Researcher: The target is a bacterial DUF5615 domain-containing protein: MAAFLVDVNLPYRFGLWAGPEYLHVKNLGETWTDSQIWQYAQAQGVTIISKDADFSERILLHEPPPRVIHIRFGNLKMRDFHQILSTLWPDICELSRQYKLVQVYQDRLEGID

The starting design is a 63-residue minibinder: QSFFEILLELFYMYARDGLTEDEFEAELKKYAKESGFKISESKFEKIMKKMRRFKVKEIPKNQ

Co-folded model of the target and the binder:
């Protein structure tokens, strides 16, 4: 049973979301628009993981589902990206259970409800 | 600067920096007028309602 939907612009082959609780948009609809991704996540009750501010903008005035995890830090080598995210991931998930939007920076997390 | 970033900035000013509800409303209307955006009455009410319930929690991570 999936709990997360990983946006197309995030790594596909990535250990952090290799488990069965993760769906990657690349496997579902590689050419989906942001609206199609949103509609799917809303219908399935899954949390969107994305670098795209569009989902964050949408959730501000809506109620879950979906929830949104917004990764806001930029281009890093894959090793550094994996290391930073893996370190933060337990806290990201905990905060996402409490707040509809989690904004992820290299040096902080922000939960927004 | 996108509408999302402006709106979020206003929410933070209300929640953290002492911006009043009246000041929030005035800044939002000023932005809409200056940008040429029309904010429907129903969207405006959603924004004001969300502003009153806006919550933010910050967890610093120094690694």
């Amino acid at each position: 049973m999936a709990a997360f939907l990983v946006d197309v612009n995030l790594p596909y082959r990535f250990g952090l979301w290799a488990g069965p609780e993760y769906l990657h948009v690349k496997n579902l609809g590689e050419t989906w628009t942001d609206s199609q991704i949103w509609q799917y996540a809303q219908a399935q009750g899954v949390t969107i993981i994305s670098k795209d501010a569009d989902f964050s903008e949408r959730i501000l005035l809506h109620e879950p589902p979906p929830r949104v995890i917004h990764i806001r830090f930029g281009n890093l080598k894959m090793r550094d990206f994996h290391q930073i995210l893996s370190t933060l991931w337990p806290d990201i998930c905990e905060l996402s259970r409490q707040y509809k939007l989690v904004q992820v920076y290299q040096d902080r997390l922000e939960g927004i409800d | 600067q996108s509408f999302f970033e402006i709106l979020l900035e206003l929410f933070y000013m209300y929640a953290r920096d002492g911006l009043t509800e009246d000041e929030f409303e005035a800044e939002l209307k000023k932005y809409a007028k200056e940008s040429g955006f029309k904010i429907s009455e129903s969207k405006f009410e959603k924004i004001m309602k969300k502003m009153r319930r806006f919550k933010v929690k910050e967890i610093p991570k120094n690694q």

Where do they meet?

Modeller: The binder's first and third helices cover a target helix bearing Glu57, Leu60 and Leu61. A binder strand and the loop after it pair with the target backbone from Asp107 to Asp113, placing side chains near the target's Leu88, Leu95 and Tyr99. All structures and outcomes here are computed, not measured, and reflect how a prediction rates each variant's interface.

Researcher: The first step is p.Lys50Ala, in the binder's third helix. What does it do?

Modeller: Lys50 rests on the target's Leu61 and forms a salt bridge with Glu63, but lies near the target's Lys100. The change is predicted to stabilize the complex and becomes the baseline. Alanine keeps the Leu61 contact, and relief from repulsion between the lysines may outweigh the lost bridge.

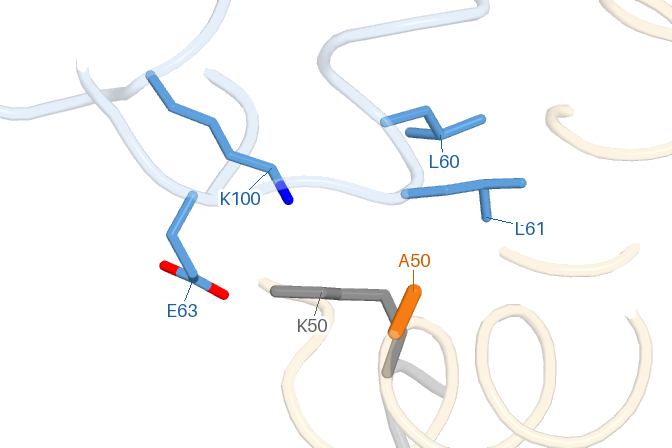
The change p.Lys50Ala, with the old side chain gray, the new one orange, and target Leu60, Leu61, Glu63 and Lys100 blue. Only one of the repeated predictions is pictured each time, with dashes for its possible hydrogen bonds; the description keeps to bonds found in a majority of the models.

Researcher: What about p.Phe54His with p.Lys57Gln?

Modeller: Phe54, in a loop, touches target Ile112. Lys57, on the strand, lies against target Tyr99 and pairs with the backbone of Gly111. Predicted binding is weaker, so the baseline stays. The pose shifts: His54 hydrogen-bonds to target Glu110, while Gln57 pairs with target Leu109 and leaves Tyr99. Poorer nonpolar packing at either position could be responsible.

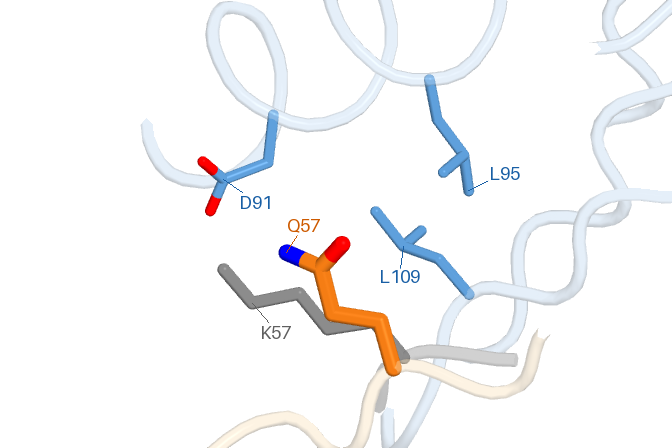
The change p.Lys57Gln near target Asp91, Leu95 and Leu109, with the old binder overlaid on the new pose.

Researcher: And p.Glu5Pro with p.Lys55Gln?

Modeller: Glu5, in the first helix, makes a salt bridge to target Arg72, and Lys55 pairs with the backbone of target Asp113. This variant comes out behind in the prediction and is dropped. Gln55 preserves the pairing, so suspicion falls on proline, which loses the bridge and may distort the helix.

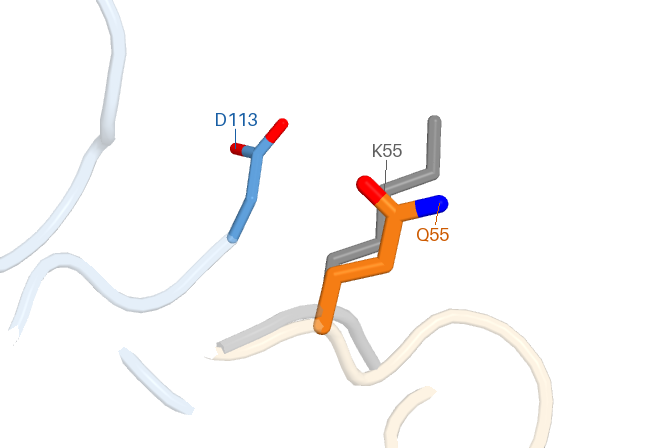
The change p.Lys55Gln beside target Asp113.

Researcher: How does p.Lys30Ile fare?

Modeller: Lys30 sits in the second helix, with no lasting target contact. Predicted binding is essentially unchanged, and the baseline stands. Isoleucine makes no stable contact either, presumably because it is too far away.

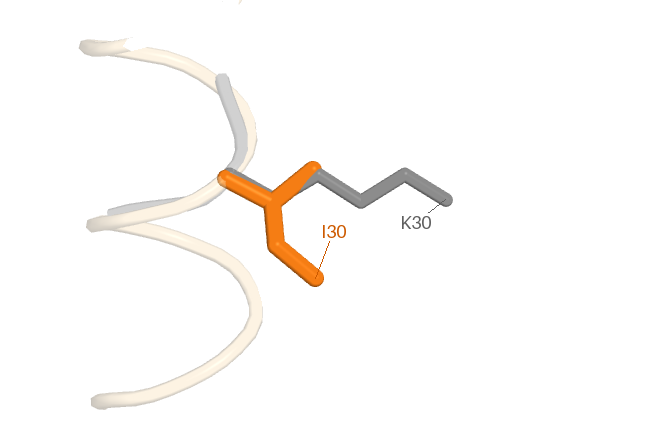
The change p.Lys30Ile, with no target residue near enough to draw.

Researcher: What happens with p.Phe4Leu and p.Lys57Ile?

Modeller: Phe4, in the first helix, lies across target Ser56, Glu57 and Leu60, while Lys57 still meets Tyr99 and Gly111. The pair gives a predicted gain and is carried forward. In a shifted pose, Leu4 touches target Glu57, Leu60 and Gln103, its backbone hydrogen-bonding to Glu57. Binder Ser2 also bonds to Glu57, and binder Phe3 reaches Leu60 and Leu61.

The strand slides too, so Ile57 pairs with target Leu109 and contacts Leu95. Gln57 had the same pairing, which suggests that hydrophobic packing matters beyond the slide itself, though neither change can be credited alone.

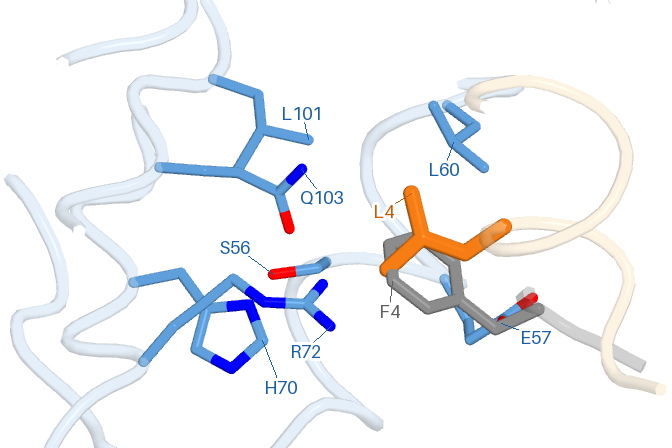
The change p.Phe4Leu among target Ser56, Glu57, Leu60 and Gln103.

Researcher: What follows from p.Glu5Leu with p.Val56Ile?

Modeller: Glu5 bridges to target Arg72, and Val56, on the strand, leans on target Arg108. The predicted loss is large, and neither is kept. The pose moves, Leu5 finds no steady partner, Ile56 only grazes target Gly111 and Ile112, and binder Phe3 leaves the target helix. Both variants lacking Glu5 fall behind, hinting that its charge is useful.

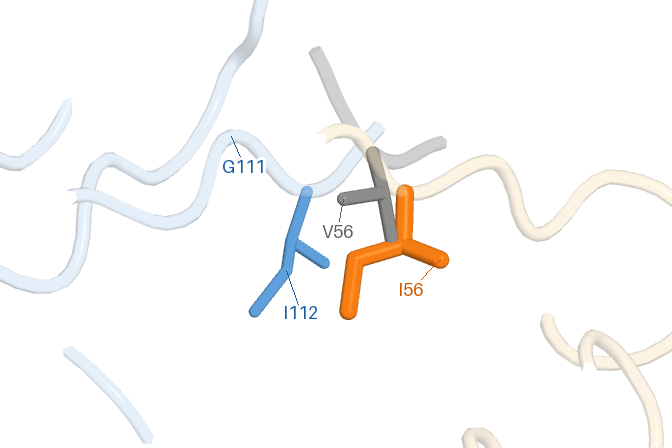
The change p.Val56Ile near target Gly111 and Ile112, with the old binder overlaid on the new pose.

Researcher: And p.Leu4Phe with p.Phe54Met?

Modeller: Leu4 meets target Glu57, Leu60 and Gln103, while Phe54 covers target Glu110 and Ile112. Predicted binding is much weaker, so the baseline holds. Phe4 returns to target Ser56, Glu57 and Leu60, binder Ser2 and Phe3 lose their contacts there, and Met54 retains only Glu110. A flexible methionine may cover Ile112 less well than a ring, but the effects are not separated.

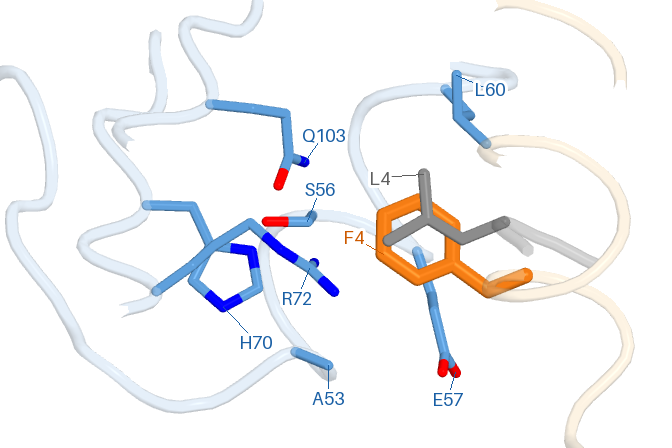
The change p.Leu4Phe beside target Ala53, Ser56, Glu57 and Leu60.

Researcher: What about p.Lys55Asn with p.Ile57Phe?

Modeller: Lys55 now touches target Tyr99 and pairs with Gly111, and Ile57 touches target Leu95 and pairs with Leu109. The changes are predicted to destabilize the complex greatly and are discarded. The variant cannot be placed reliably, so contacts cannot explain the result or single out either change.

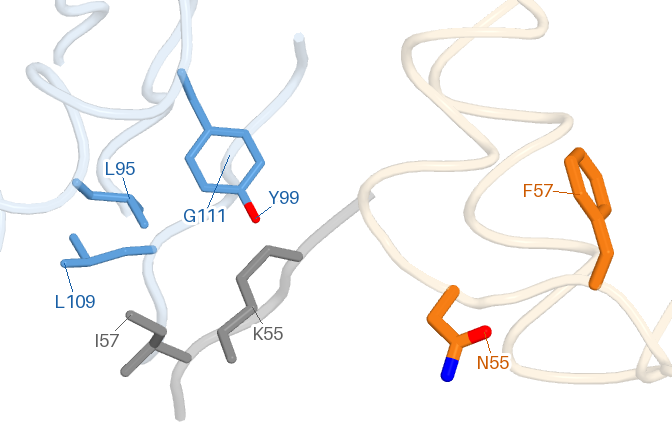
The changes p.Ile57Phe and p.Lys55Asn, overlaid on the earlier design's pose, near target Leu95, Tyr99, Leu109 and Gly111.

Researcher: Suppose p.Leu4Phe comes with p.Ile59Phe?

Modeller: Leu4 sits against target Glu57, Leu60 and Gln103. Ile59, just past the strand, contacts target Leu88 and Asp107 through Leu109, with a backbone bond to Asp107. The prediction is about level, leaving the baseline in place. Phe4 reaches target Leu101 and Phe59 adds target Asp91, perhaps offsetting the contacts that binder Ser2 and Phe3 again lose.

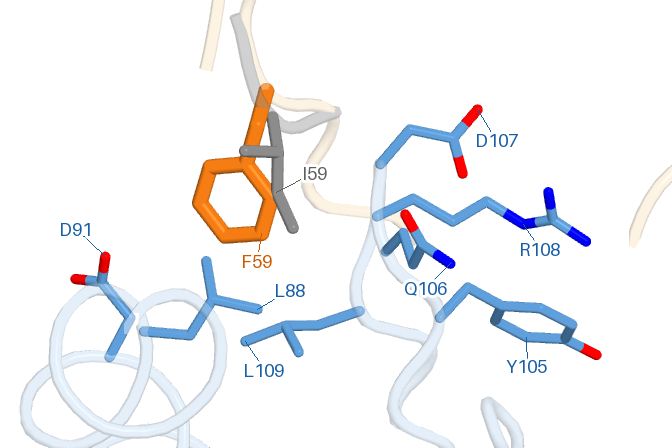
The change p.Ile59Phe among target Leu88, Asp91, Asp107 and Leu109.

Researcher: How do p.Leu8Met and p.Arg53Leu compare?

Modeller: Leu8, in the first helix, only brushes target residues such as Gln103 and Ile112. Arg53, in the third, has a salt bridge to target Asp113 and a backbone hydrogen bond to Tyr99. Predicted binding is reduced, and the pair is dropped. Met8 settles against Gln103 and Ile112, but Leu53 keeps only the backbone bond. Losing the charge pair may cost more than the packing returns.

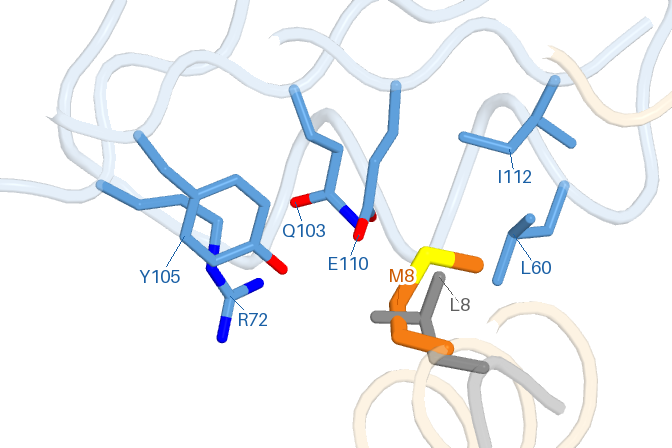
The change p.Leu8Met near target Arg72, Gln103, Tyr105 and Ile112.

Researcher: And p.Arg53Trp with p.Ile59His?

Modeller: Arg53 bridges to target Asp113, and Ile59 nestles by target Leu88 and Leu109. This step comes out far behind in the prediction, so the baseline remains. Trp53 hardly engages the target, while His59 hydrogen-bonds to target Asp91 but loses contact with Arg108. The missing bridge and a polar ring beside leucines could both contribute.

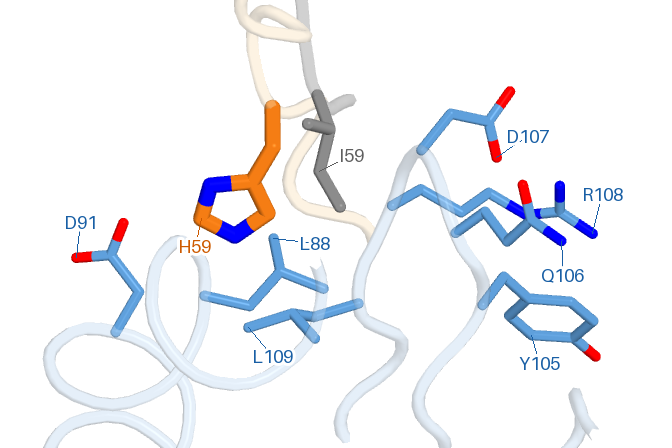
The change p.Ile59His beside target Leu88, Asp91, Asp107 and Leu109.

Researcher: What do p.Phe3Gly and p.Ala50Gly do?

Modeller: Phe3 covers target Leu60 and Leu61, whereas Ala50 now just skims target Ile112 and Asp113. Predicted binding is sharply reduced, and neither is retained. Both glycines make only glancing contact. Removing the ring probably uncovers the leucines, and glycine's flexibility may loosen both binder helices.

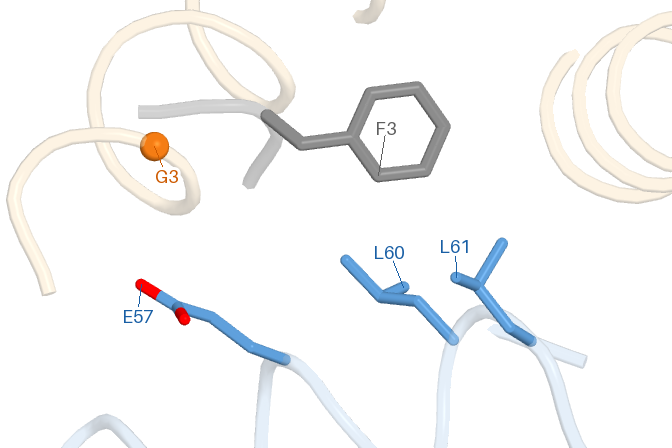
The change p.Phe3Gly facing target Glu57, Leu60 and Leu61.

Researcher: What about p.Ile59Leu alone?

Modeller: Ile59 fits against target Leu88 and Asp107 through Leu109, bonding to the backbone of Asp107. The result is a predicted loss, so isoleucine stays. Leucine touches the same residues, but the backbone bond disappears, as do contacts from binder Ser2 and Phe3. Isoleucine branches closer to the backbone, which may suit this extended stretch.

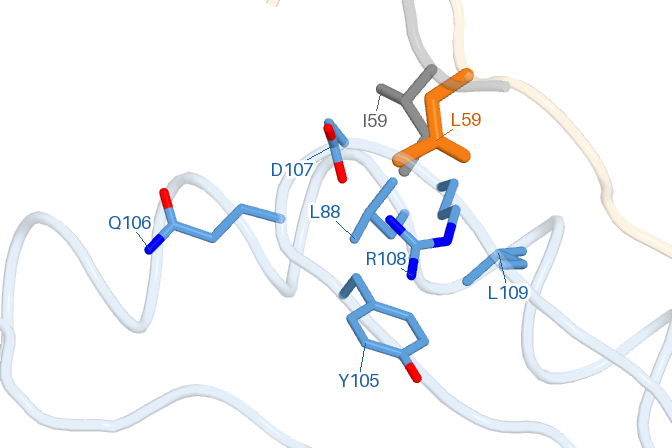
The change p.Ile59Leu near target Leu88, Asp107, Arg108 and Leu109.

Researcher: And p.Lys43Met with p.Ile57Trp?

Modeller: Lys43, in the third helix, touches target Leu61, and Ile57 contacts target Leu95 while pairing with Leu109. Predicted binding is stronger, making this the baseline. Met43 stays on Leu61. Trp57 keeps the pairing and spreads across target Leu95, Tyr99, Leu109 and Gly111, while binder Lys46 gains target Leu61 and His62. The broad indole plausibly fills that hydrophobic patch better, although methionine may share the credit.

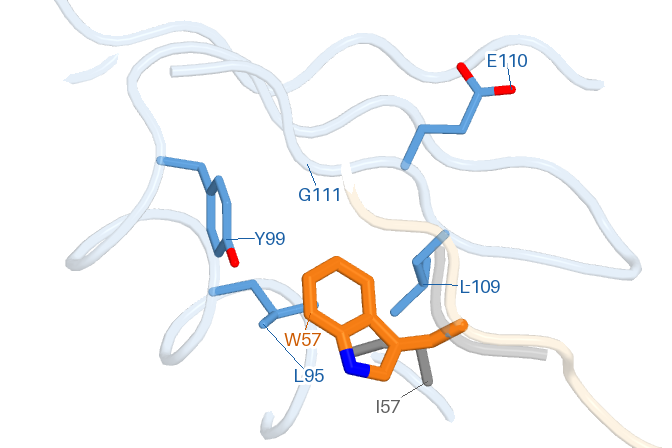
The change p.Ile57Trp among target Leu95, Tyr99, Leu109 and Gly111.

Researcher: How does p.Lys49Arg with p.Trp57Leu fare?

Modeller: Lys49, in the third helix, scarcely reaches target Glu63 and Asp113, and Trp57 spans the patch just described. There is a large predicted loss, and the baseline is kept. Arg49 gains a salt bridge to Glu63, but Leu57 holds only target Leu109. The reduced coverage seems the likelier cause.

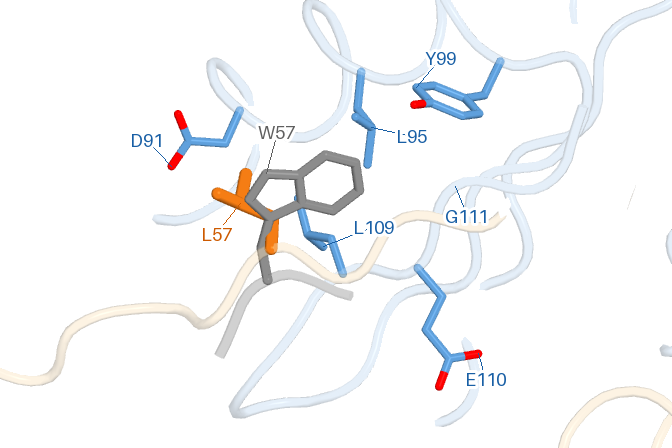
The change p.Trp57Leu beside target Leu95, Tyr99, Leu109 and Gly111.

Researcher: What does p.Ile59Leu do on this baseline?

Modeller: Ile59 still meets target Leu88 and Asp107 through Leu109. The change is again predicted to destabilize the complex and is dropped. This time leucine keeps the backbone bond as well as the packing, so local contacts do not explain the repeated loss. Farther away, binder Tyr12 loses its hydrogen bonds to target Arg108 and Glu110, suggesting that the altered shape subtly reseats the binder.

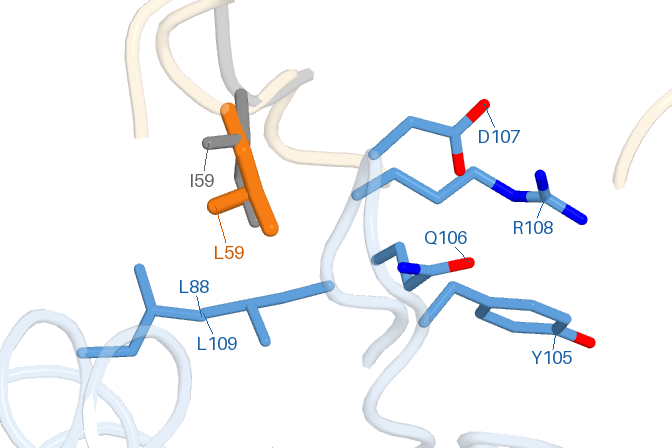
The change p.Ile59Leu with target Leu88, Asp107, Arg108 and Leu109.

Researcher: Which design is best overall?

Modeller: The one carrying p.Phe4Leu, p.Lys43Met, p.Lys50Ala and p.Lys57Trp comes out far ahead of the start in the prediction, with a confidently modelled interface: QSFLEILLELFYMYARDGLTEDEFEAELKKYAKESGFKISESMFEKIMKAMRRFKVWEIPKNQ

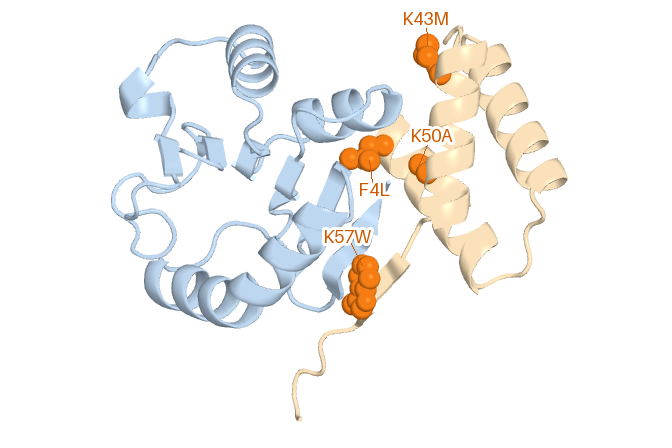
The final complex, with the target pale blue, the binder pale orange, and side chains that differ from the start as orange spheres.

Researcher: What does this target want from a binder?

Modeller: The predictions favor a strand and loop whose positions 55, 57 and 59 pair with the backbone of target Gly111, Leu109 and Asp107. They favor tryptophan at 57, covering target Leu95 and Tyr99, and isoleucine at 59, against Leu88. Nearby, binder Phe54 covers target Ile112, Val56 meets target Arg108, Tyr12 hydrogen-bonds to target Arg108 and Glu110, and Arg53 supplies a positive charge for target Asp113. Along the target's helix, the favored design has hydrophobic side chains, with Leu4 by target Glu57 and Met43 and Ile47 on target Leu61.

Single changes argue against lysine at binder position 50 and leucine at 59. Paired changes give less certain warnings: avoid proline or glycine in the contacting helices, removing the charges of Glu5 or Arg53, and giving up the rings of Phe3, Phe54 or Trp57.